# Nanobody mutations against the toxin CcdB

The target is the toxin CcdB from Myxococcota: MAQFDVYKNVRGGKFSLLLDVQTDLLARLATRVVVPMATVKQYGATPISRLNPIFKIQGARYVLVFQELAAIEANGLGEQVGTLAAHRAELVAALDLLLTGI

The starting nanobody, numbered sequentially along its chain: QVQLVESGGGSVQAGGSLRLSCAASGVTFSIIAMGWFRQAPGKQREFVAAISLLFDKTYYADSVKGRFTITRDNAKNTMYLQMDSLKPEDTAVYYCNAHTVFRGEPLSKYWGQGTQVTVSS

Predicted starting complex, target first:
Amino acid sequence: MAQFDVYKNVRGGKFSLLLDVQTDLLARLATRVVVPMATVKQYGATPISRLNPIFKIQGARYVLVFQELAAIEANGLGEQVGTLAAHRAELVAALDLLLTGI
Amino acid sequence: QVQLVESGGGSVQAGGSLRLSCAASGVTFSIIAMGWFRQAPGKQREFVAAISLLFDKTYYADSVKGRFTITRDNAKNTMYLQMDSLKPEDTAVYYCNAHTVFRGEPLSKYWGQGTQVTVSS
């Protein structure tokens, strides 16, 4: 598991993918901090600029819903389907807004 | 649940230094970020500095860059704000906060009670 890897959500539902944002250097391995991801169609709401970036994963567009950041047990992460590590700057910018309010 | 206790506030003359501490207790492994905000009389609370544990990154308001340094001691679960070259406009109540994520709970934000910093001309 590496930071910014994308996994299937074992529980399924609207948030079908999970972005892992945890670093092993700073956290315990029993849980992972994830950002839930939904397809643009299933999300339904207007994405908030900077807070809800959109990326293509395996041909579909996914909204990253940073305001729904959650901790889950590692067994809630299914098959890895990609990574967003190349988009670190945008991912960090979304967290900046969430954590600092600016 | 996380509890935050600030310390290190006080009075100094302009140009002086202070070091604020924010000690975290409770479910501290759930903390993903910690930060400092301040509120001067008659003003809105404003961001000062933060540290993200997820991205190992520090953030500073433009008004404090180069003068303030945020650090964290993992062993003590304590965040520090080293404040150098203090100015009268830095006078405020300084609040520590933390963002937490814990299984079965939503993303949460906790605040300390605040510590007064007064900078005299």
């Amino acid at each position: 598991m590496a930071q910014f890897d994308v996994y299937k959500n074992v529980r399924g539902g609207k948030f079908s993918l999970l972005l892992d944002v945890q670093t092993d250097l700073l956290a315990r391995l029993a849980t992972r901090v994830v950002v839930p991801m939904a397809t643009v169609k299933q999300y339904g709401a207007t994405p908030i600029s900077r807070l809800n970036p959109i990326f293509k994963i395996q041909g579909a567009r996914y909204v990253l819903v940073f305001q729904e950041l959650a901790a889950i047990e590692a067994n809630g992460l299914g098959e890895q389907v990609g990574t967003l590590a190349a988009h670190r700057a945008e991912l960090v910018a979304a967290l900046d807004l969430l954590l600092t309010g600016i | 649940q996380v509890q935050l206790v600030e310390s290190g506030g006080g009075s100094v003359q302009a140009g002086g230094s202070l070091r604020l501490s924010c000690a975290a207790s409770g479910v501290t492994f759930s903390i993903i970020a910690m930060g400092w905000f301040r509120q001067a009389p008659g003003k809105q609370r404003e961001f000062v500095a933060a540290i993200s544990l997820l991205f190992d990154k520090t953030y500073y308001a433009d008004s404090v860059k180069g003068r303030f340094t945020i650090t964290r001691d993992n062993a003590k679960n304590t965040m520090y704000l080293q404040m150098d070259s203090l100015k009268p406009e830095d006078t405020a109540v300084y609040y520590c906060n933390a963002h937490t994520v814990f299984r079965g709970e939503p993303l949460s934000k906790y605040w300390g009670q605040g510590t007064q910093v007064t900078v005299s001309s």

All structures and binding outcomes here are computed predictions rather than measurements.

## Design 1: A33Y and L53I

Together, A33Y and L53I are expected to hurt. The binder's Ala33, in CDR1, rests against target Leu99, while its Leu53, in CDR2, only grazes target Thr23 and Leu26. The mutant has no reliable pose. Tyrosine may be too bulky for the alanine's space, though either mutation could be responsible. The starting nanobody remains the parent.

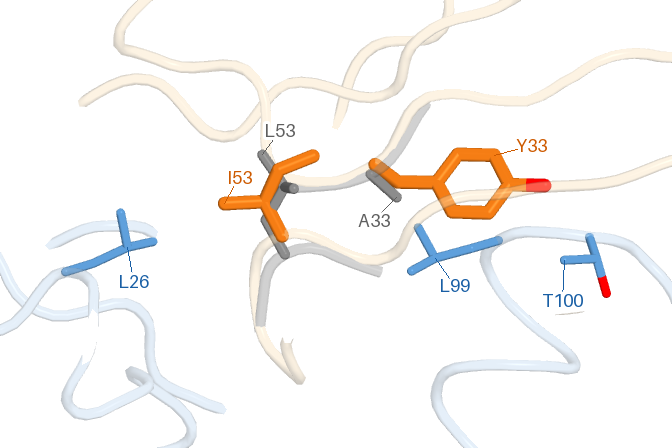
A33Y and L53I near target Leu26, Leu99 and Thr100, with old side chains gray, new ones orange and target residues blue. Each close-up shows one of several predicted models, with close polar atoms joined by dashes; the description keeps to bonds found in a majority of the models.

## Design 2: F29E

F29E leaves the score essentially unchanged and is not kept. In CDR1, Phe29 brushes target Arg28, and the glutamate brushes target Leu29 instead. With so little contact, even swapping a ring for a charge appears to matter little.

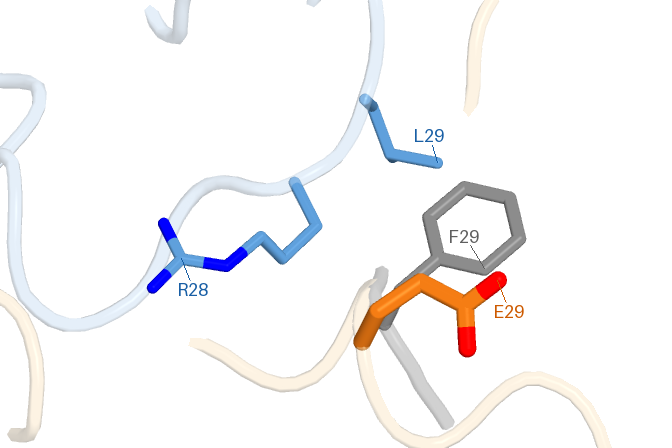
F29E beside target Arg28 and Leu29.

## Design 3: F55L

With F55L, the nanobody is more likely to bind, by the model. Phe55 in CDR2 lies against target Gln3, Phe4, Val92 and Leu95. Leucine keeps only the last two, both on a helix. A smaller aliphatic side chain may fit this hydrophobic surface more comfortably, despite touching less. This design becomes the parent.

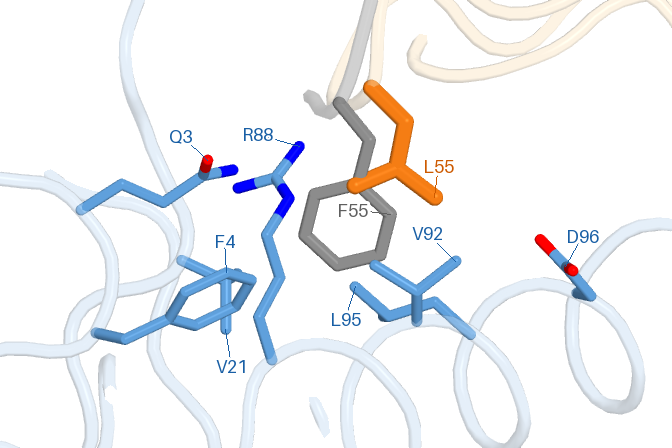
F55L among target Gln3, Phe4, Val92 and Leu95.

## Design 4: A33I and K57G

The calculation strongly disfavors A33I with K57G, and both are dropped. The parent's Ala33 contacts target Leu99, and its Lys57, in CDR2, forms a salt bridge with target Asp96. No dependable pose emerges for the mutant. Glycine cannot make that bridge and isoleucine may crowd the leucine, but the two effects cannot be separated.

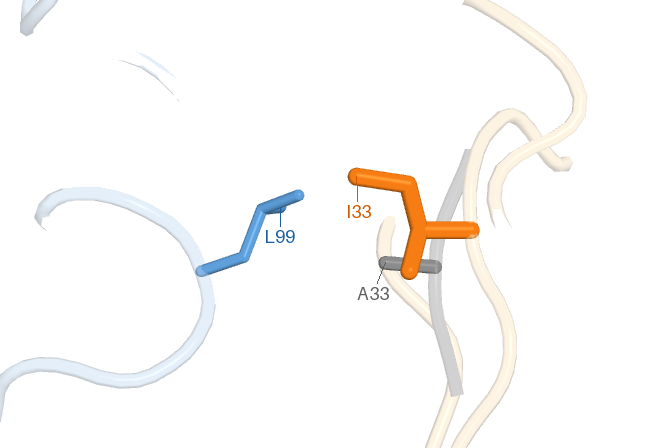
A33I next to target Leu99.

## Design 5: S30F and V101M

The S30F and V101M design is inferior by the score, so the parent stands. In CDR1, Ser30 hardly reaches target Arg28, whereas phenylalanine settles against target Leu26 and Leu29. In CDR3, methionine keeps Val101's contacts with target Leu69, Ala70 and Ala71 and adds Val33.

The binder's Leu54 and Asp56 also gain packing, but Leu54 loses its backbone hydrogen bond to target Gln3. One or both larger side chains may be nudging the binder out of position.

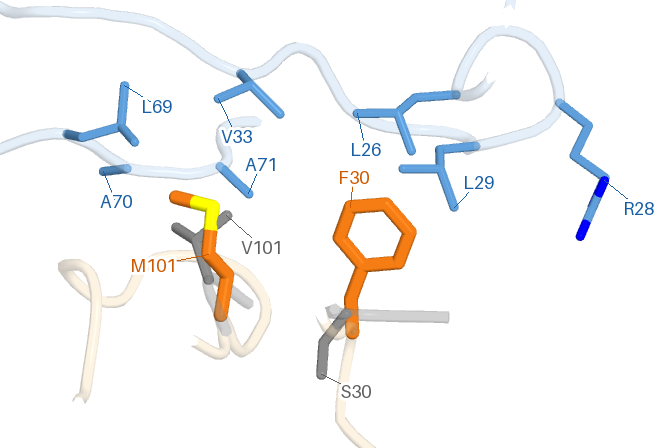
S30F and V101M with target Leu26, Leu29, Val33, Leu69, Ala70 and Ala71.

## Design 6: V101F

V101F makes binding less likely, by the model, and is discarded. Like methionine, the ring adds target Val33 to the valine's contacts. The binder's Gly104 gains a backbone hydrogen bond with target Ala71, and its Leu54 again trades the bond to target Gln3 for extra packing. That recurring loss suggests that bulk at position 101 disturbs CDR2.

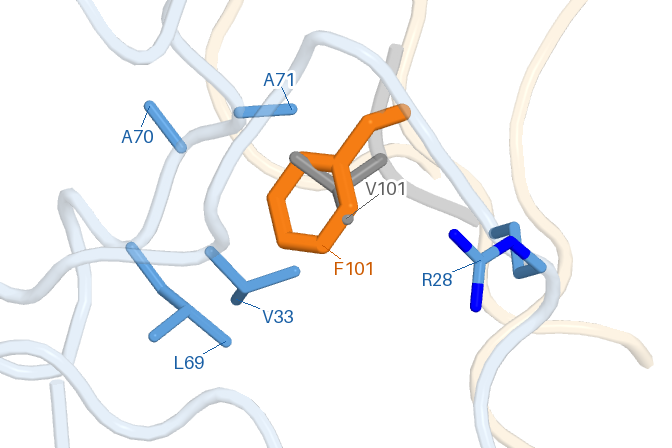
V101F against target Val33, Leu69, Ala70 and Ala71.

## Design 7: K57H and Y59F

K57H with Y59F is expected neither to help nor to hurt. Histidine replaces Lys57's salt bridge to target Asp96 with a hydrogen bond. Nearby in CDR2, Tyr59 hydrogen-bonds to that aspartate and packs against it and target Thr100; phenylalanine, lacking the hydroxyl, contacts target Ile102 instead. The new contacts may offset the lost ones. The parent is unchanged.

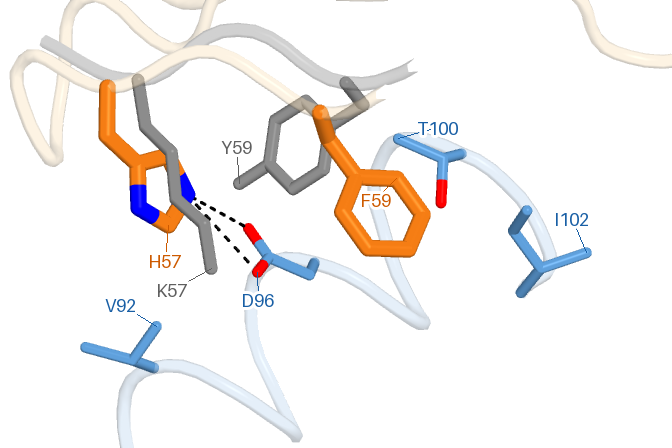
K57H and Y59F near target Val92, Asp96, Thr100 and Ile102.

## Design 8: Y59K and R103V

The calculation favors Y59K with R103V. Where tyrosine offered target Asp96 a hydrogen bond, Lys59 forms a salt bridge. It also packs against target Asp96 and Ile102 and hydrogen-bonds to the latter's backbone. In CDR3, Arg103's salt bridge with target Glu73 gives way to valine packing on the strand residues Thr31, Ala71 and Ile72.

Elsewhere, the binder's Phe37, Leu54 and Asp56 gain contacts with target Thr100, Val21 and Leu25, respectively. Either mutation could account for the improvement, and both enter the parent.

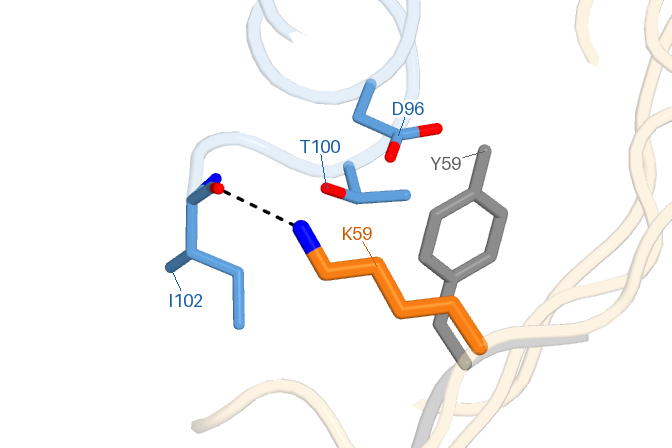
Y59K with target Asp96, Thr100 and Ile102.

## Design 9: L53R and K57R

L53R and K57R together are expected to hurt badly, and neither is retained. The parent's Leu53 skims target Thr23 and Leu25, while its Lys57 lies on target Val92 and pairs with Asp96. The mutant cannot be placed with confidence. Arginine preserves the charge at 57 but introduces one at 53, perhaps unwelcome beside a target leucine.

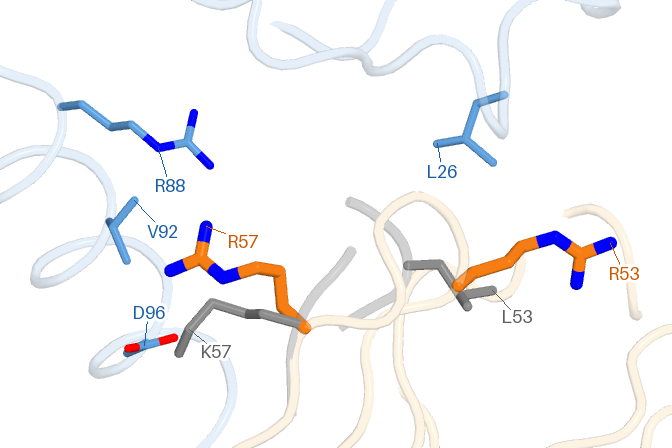
L53R and K57R laid onto the parent's pose, near target Leu26, Arg88, Val92 and Asp96.

## Design 10: D56N

By the model, D56N is about as likely to bind as the parent, which stays. Asp56 in CDR2 touches target Leu25, but asparagine holds no lasting contact. Meanwhile, the binder's His99 gains a hydrogen bond to the backbone of target Leu99. The negative charge at 56 seems dispensable.

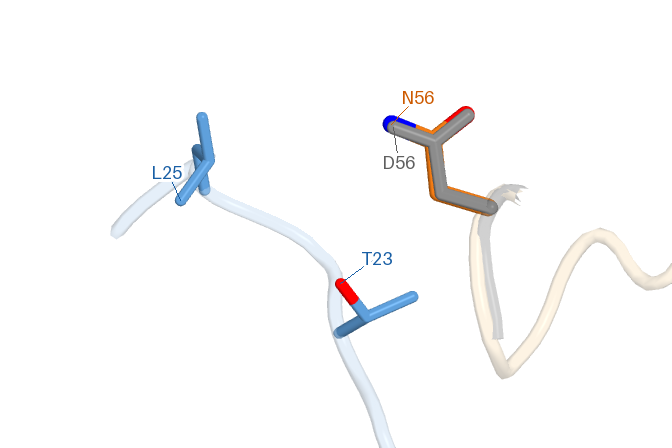
D56N near target Thr23 and Leu25.

## Design 11: L53R and P106W

Combining L53R with P106W gives a design far inferior by the score, and it is set aside. Leu53 has only glancing contact with the target, and Pro106 in CDR3 has none that persists. Once more, no trustworthy pose results. Arg53 is the common suspect with Design 9, although replacing a rigid proline with tryptophan could also reshape CDR3.

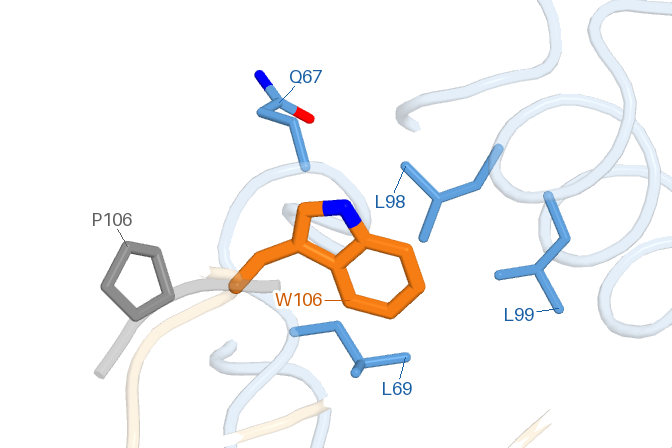
P106W laid onto the parent's pose, near target Gln67, Leu69, Leu98 and Leu99.

## Design 12: S52T and F102M

S52T together with F102M is expected to help. In CDR2, Ser52 lightly touches target Leu99, and threonine also brushes Asp96. In CDR3, methionine grazes target Ala71 just as Phe102 does. The binder's His99 gains a hydrogen bond to the backbone of target Leu99, but that also appears in Design 10 without benefit. The contacts do not explain this gain. Both mutations are carried forward.

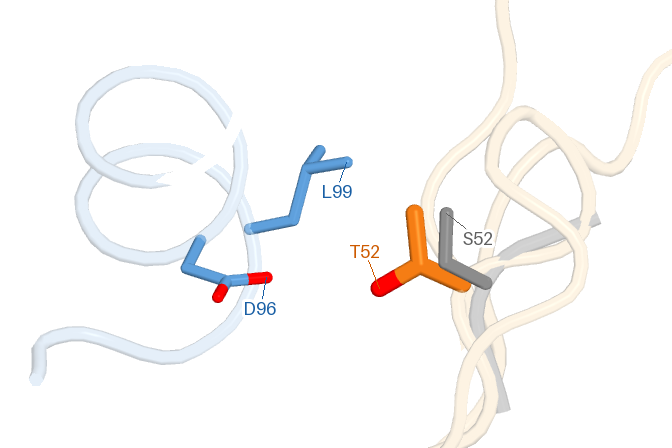
S52T beside target Asp96 and Leu99.

## Design 13: K59Y

K59Y, which restores the original tyrosine, is disfavored by the calculation. Tyrosine hydrogen-bonds to target Asp96 and packs against it, but the salt bridge and both interactions with target Ile102 disappear. The binder's Lys57 also leaves target Val92, and its Ala50 replaces Phe47 against target Thr100.

This single mutation shows that Lys59 matters in its own right, probably because its charged tip can engage both the aspartate and the target's chain end. The lysine stays.

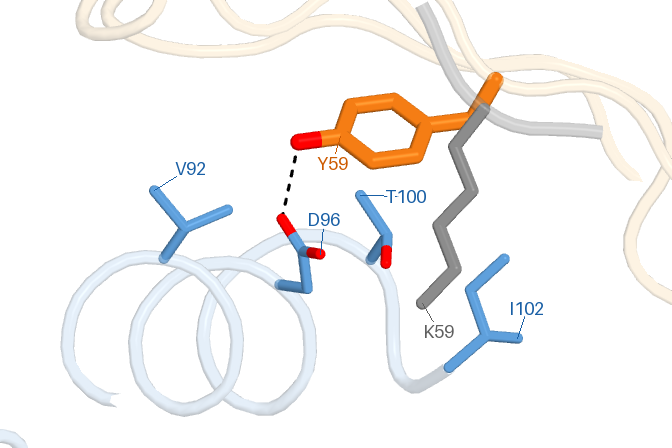
K59Y with target Val92, Asp96, Thr100 and Ile102.

## Design 14: V101S

With V101S, binding is much less likely, by the model, so valine is kept. In this parent, Val101 covers target Val33, Leu69, Ala70 and Ala71; with serine there is no convincing pose. A small polar group probably cannot cover this hydrophobic patch. Given the methionine and phenylalanine results, the site seems to want a compact nonpolar residue.

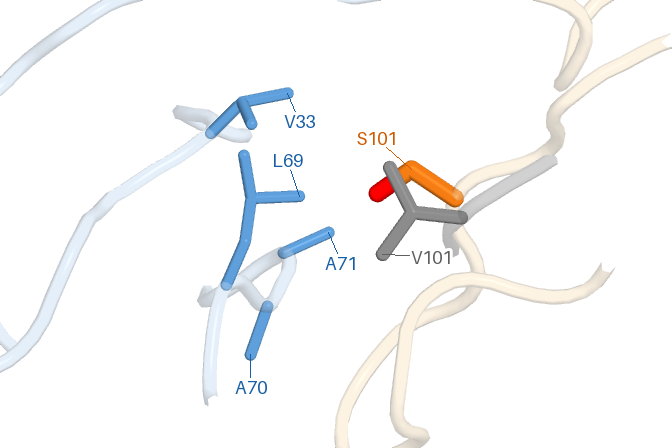
V101S laid onto the parent's pose, facing target Val33, Leu69, Ala70 and Ala71.

## Design 15: L55G and V101F

L55G plus V101F is heavily disfavored by the calculation and is not adopted. The model finds no secure pose. Glycine removes the side chain that meets target Val92 and Leu95, while phenylalanine enlarges the one over target Val33 and Leu69 to Ala71. V101F alone costs less in an earlier parent, so losing Leu55 probably adds to the damage.

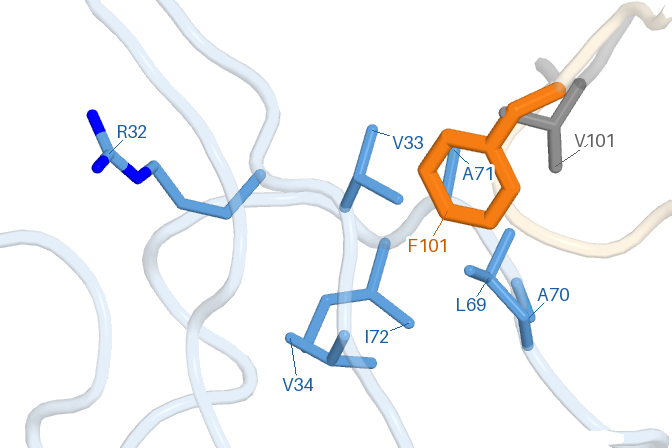
V101F laid onto the parent's pose, among target Val33, Leu69, Ala70, Ala71 and Ile72.

## Design 16: L53F and L54I

The score puts L53F with L54I about level with the parent, which remains in place. Phe53, like leucine, only skims target Thr23. Ile54 keeps the backbone hydrogen bond to target Gln3 and the contact with Val33, loses Val21, and adds a backbone hydrogen bond with Thr23. The binder's Ala33 slips off target Leu99. These gains and losses appear to balance.

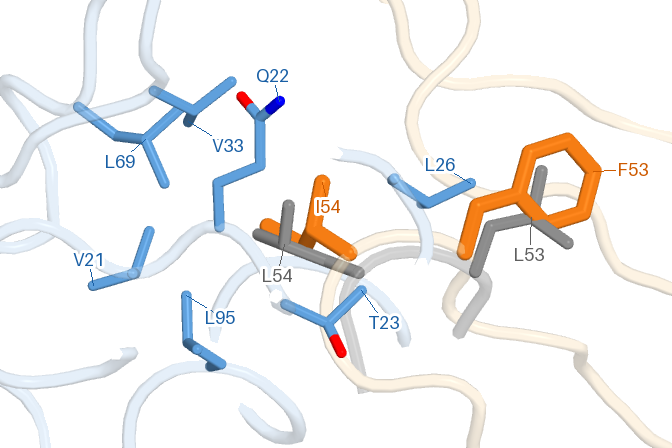
L53F and L54I near target Val21, Thr23, Leu26 and Val33.

## Design 17: I32L and L55Y

I32L and L55Y are jointly expected to hurt, and both are left behind. In CDR1, Ile32 grazes target Arg28, Leu69 and Leu99, whereas leucine packs against target Val33 and Leu99. Tyr55 retains target Val92 and Leu95 and adds packing and hydrogen bonds with Asp96.

However, the binder's Leu54 loses target Val33, its Lys57 loses target Val92, and its Ala50 replaces Phe47 at target Thr100. The result fits Design 3's preference for leucine over a ring, though I32L may contribute.

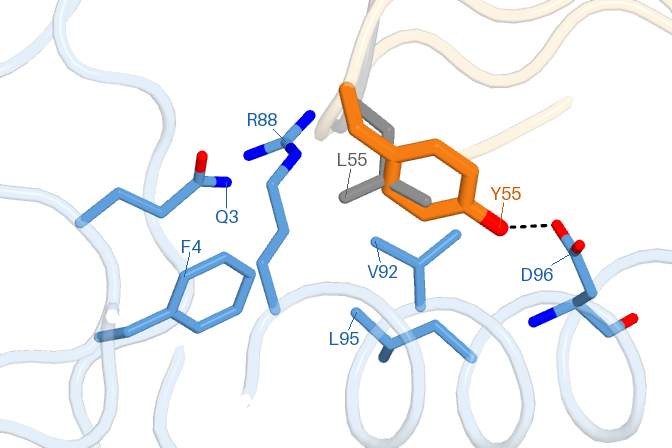
L55Y beside target Val92, Leu95 and Asp96.

## Design 18: L54F

L54F is inferior by the score and is not kept. Phenylalanine preserves Leu54's contacts with target Gln3 and Val21, gives up Val33, reaches Leu95 and Leu99, and adds a backbone hydrogen bond with Thr23. Meanwhile, the binder's His99 loses its hydrogen bond to target Leu99, and its Val101 loses target Val33. The ring may be displacing CDR3.

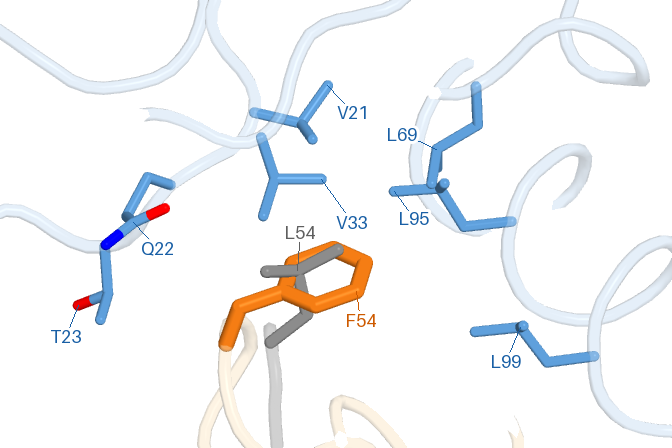
L54F among target Val21, Thr23, Val33, Leu95 and Leu99.

## The final design

Design 12 is the best overall, carrying S52T, F55L, Y59K, F102M and R103V. It has a confidently predicted interface and is far more likely to bind than the starting nanobody, by the model.

Its sequence is: QVQLVESGGGSVQAGGSLRLSCAASGVTFSIIAMGWFRQAPGKQREFVAAITLLLDKTKYADSVKGRFTITRDNAKNTMYLQMDSLKPEDTAVYYCNAHTVMVGEPLSKYWGQGTQVTVSS

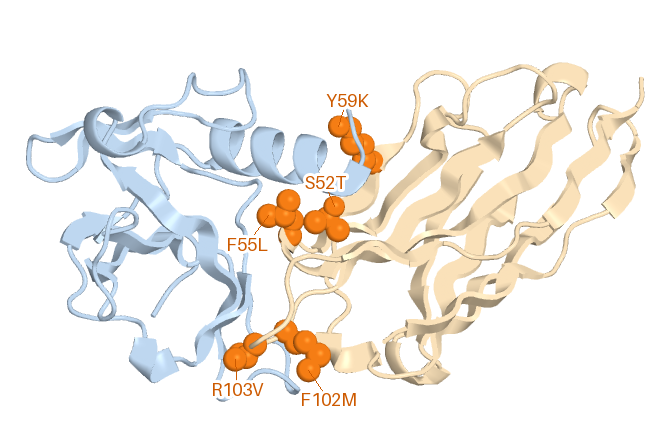
The final complex, with the target pale blue, the binder pale orange and side chains that differ from the start as orange spheres.

## What CcdB wants from a binder

The predictions favor modestly sized nonpolar side chains on the target's hydrophobic surfaces. The binder's Leu55 covers target Val92 and Leu95, and its Val101 covers target Val33 and Leu69 to Ala71. Position 54 suits leucine, or perhaps isoleucine, with its backbone bonded to target Gln3. The binder's Ala33, His99, Phe47 and Leu107 line the target's stretch from Leu98 to Ile102, while its Val103 lies on the target's strands.

At target Asp96, the predictions favor lysine at binder position 59, alongside Lys57 or possibly another hydrogen-bond donor there.

They disfavor aromatic rings at binder positions 54, 55 and 101, and serine at 101. Larger residues at 33, arginine at 53 and glycine at 55 or 57 also look risky, though these appear only in paired mutations. For this target, extra contacts from a bulkier side chain often come at the expense of modelled contacts elsewhere.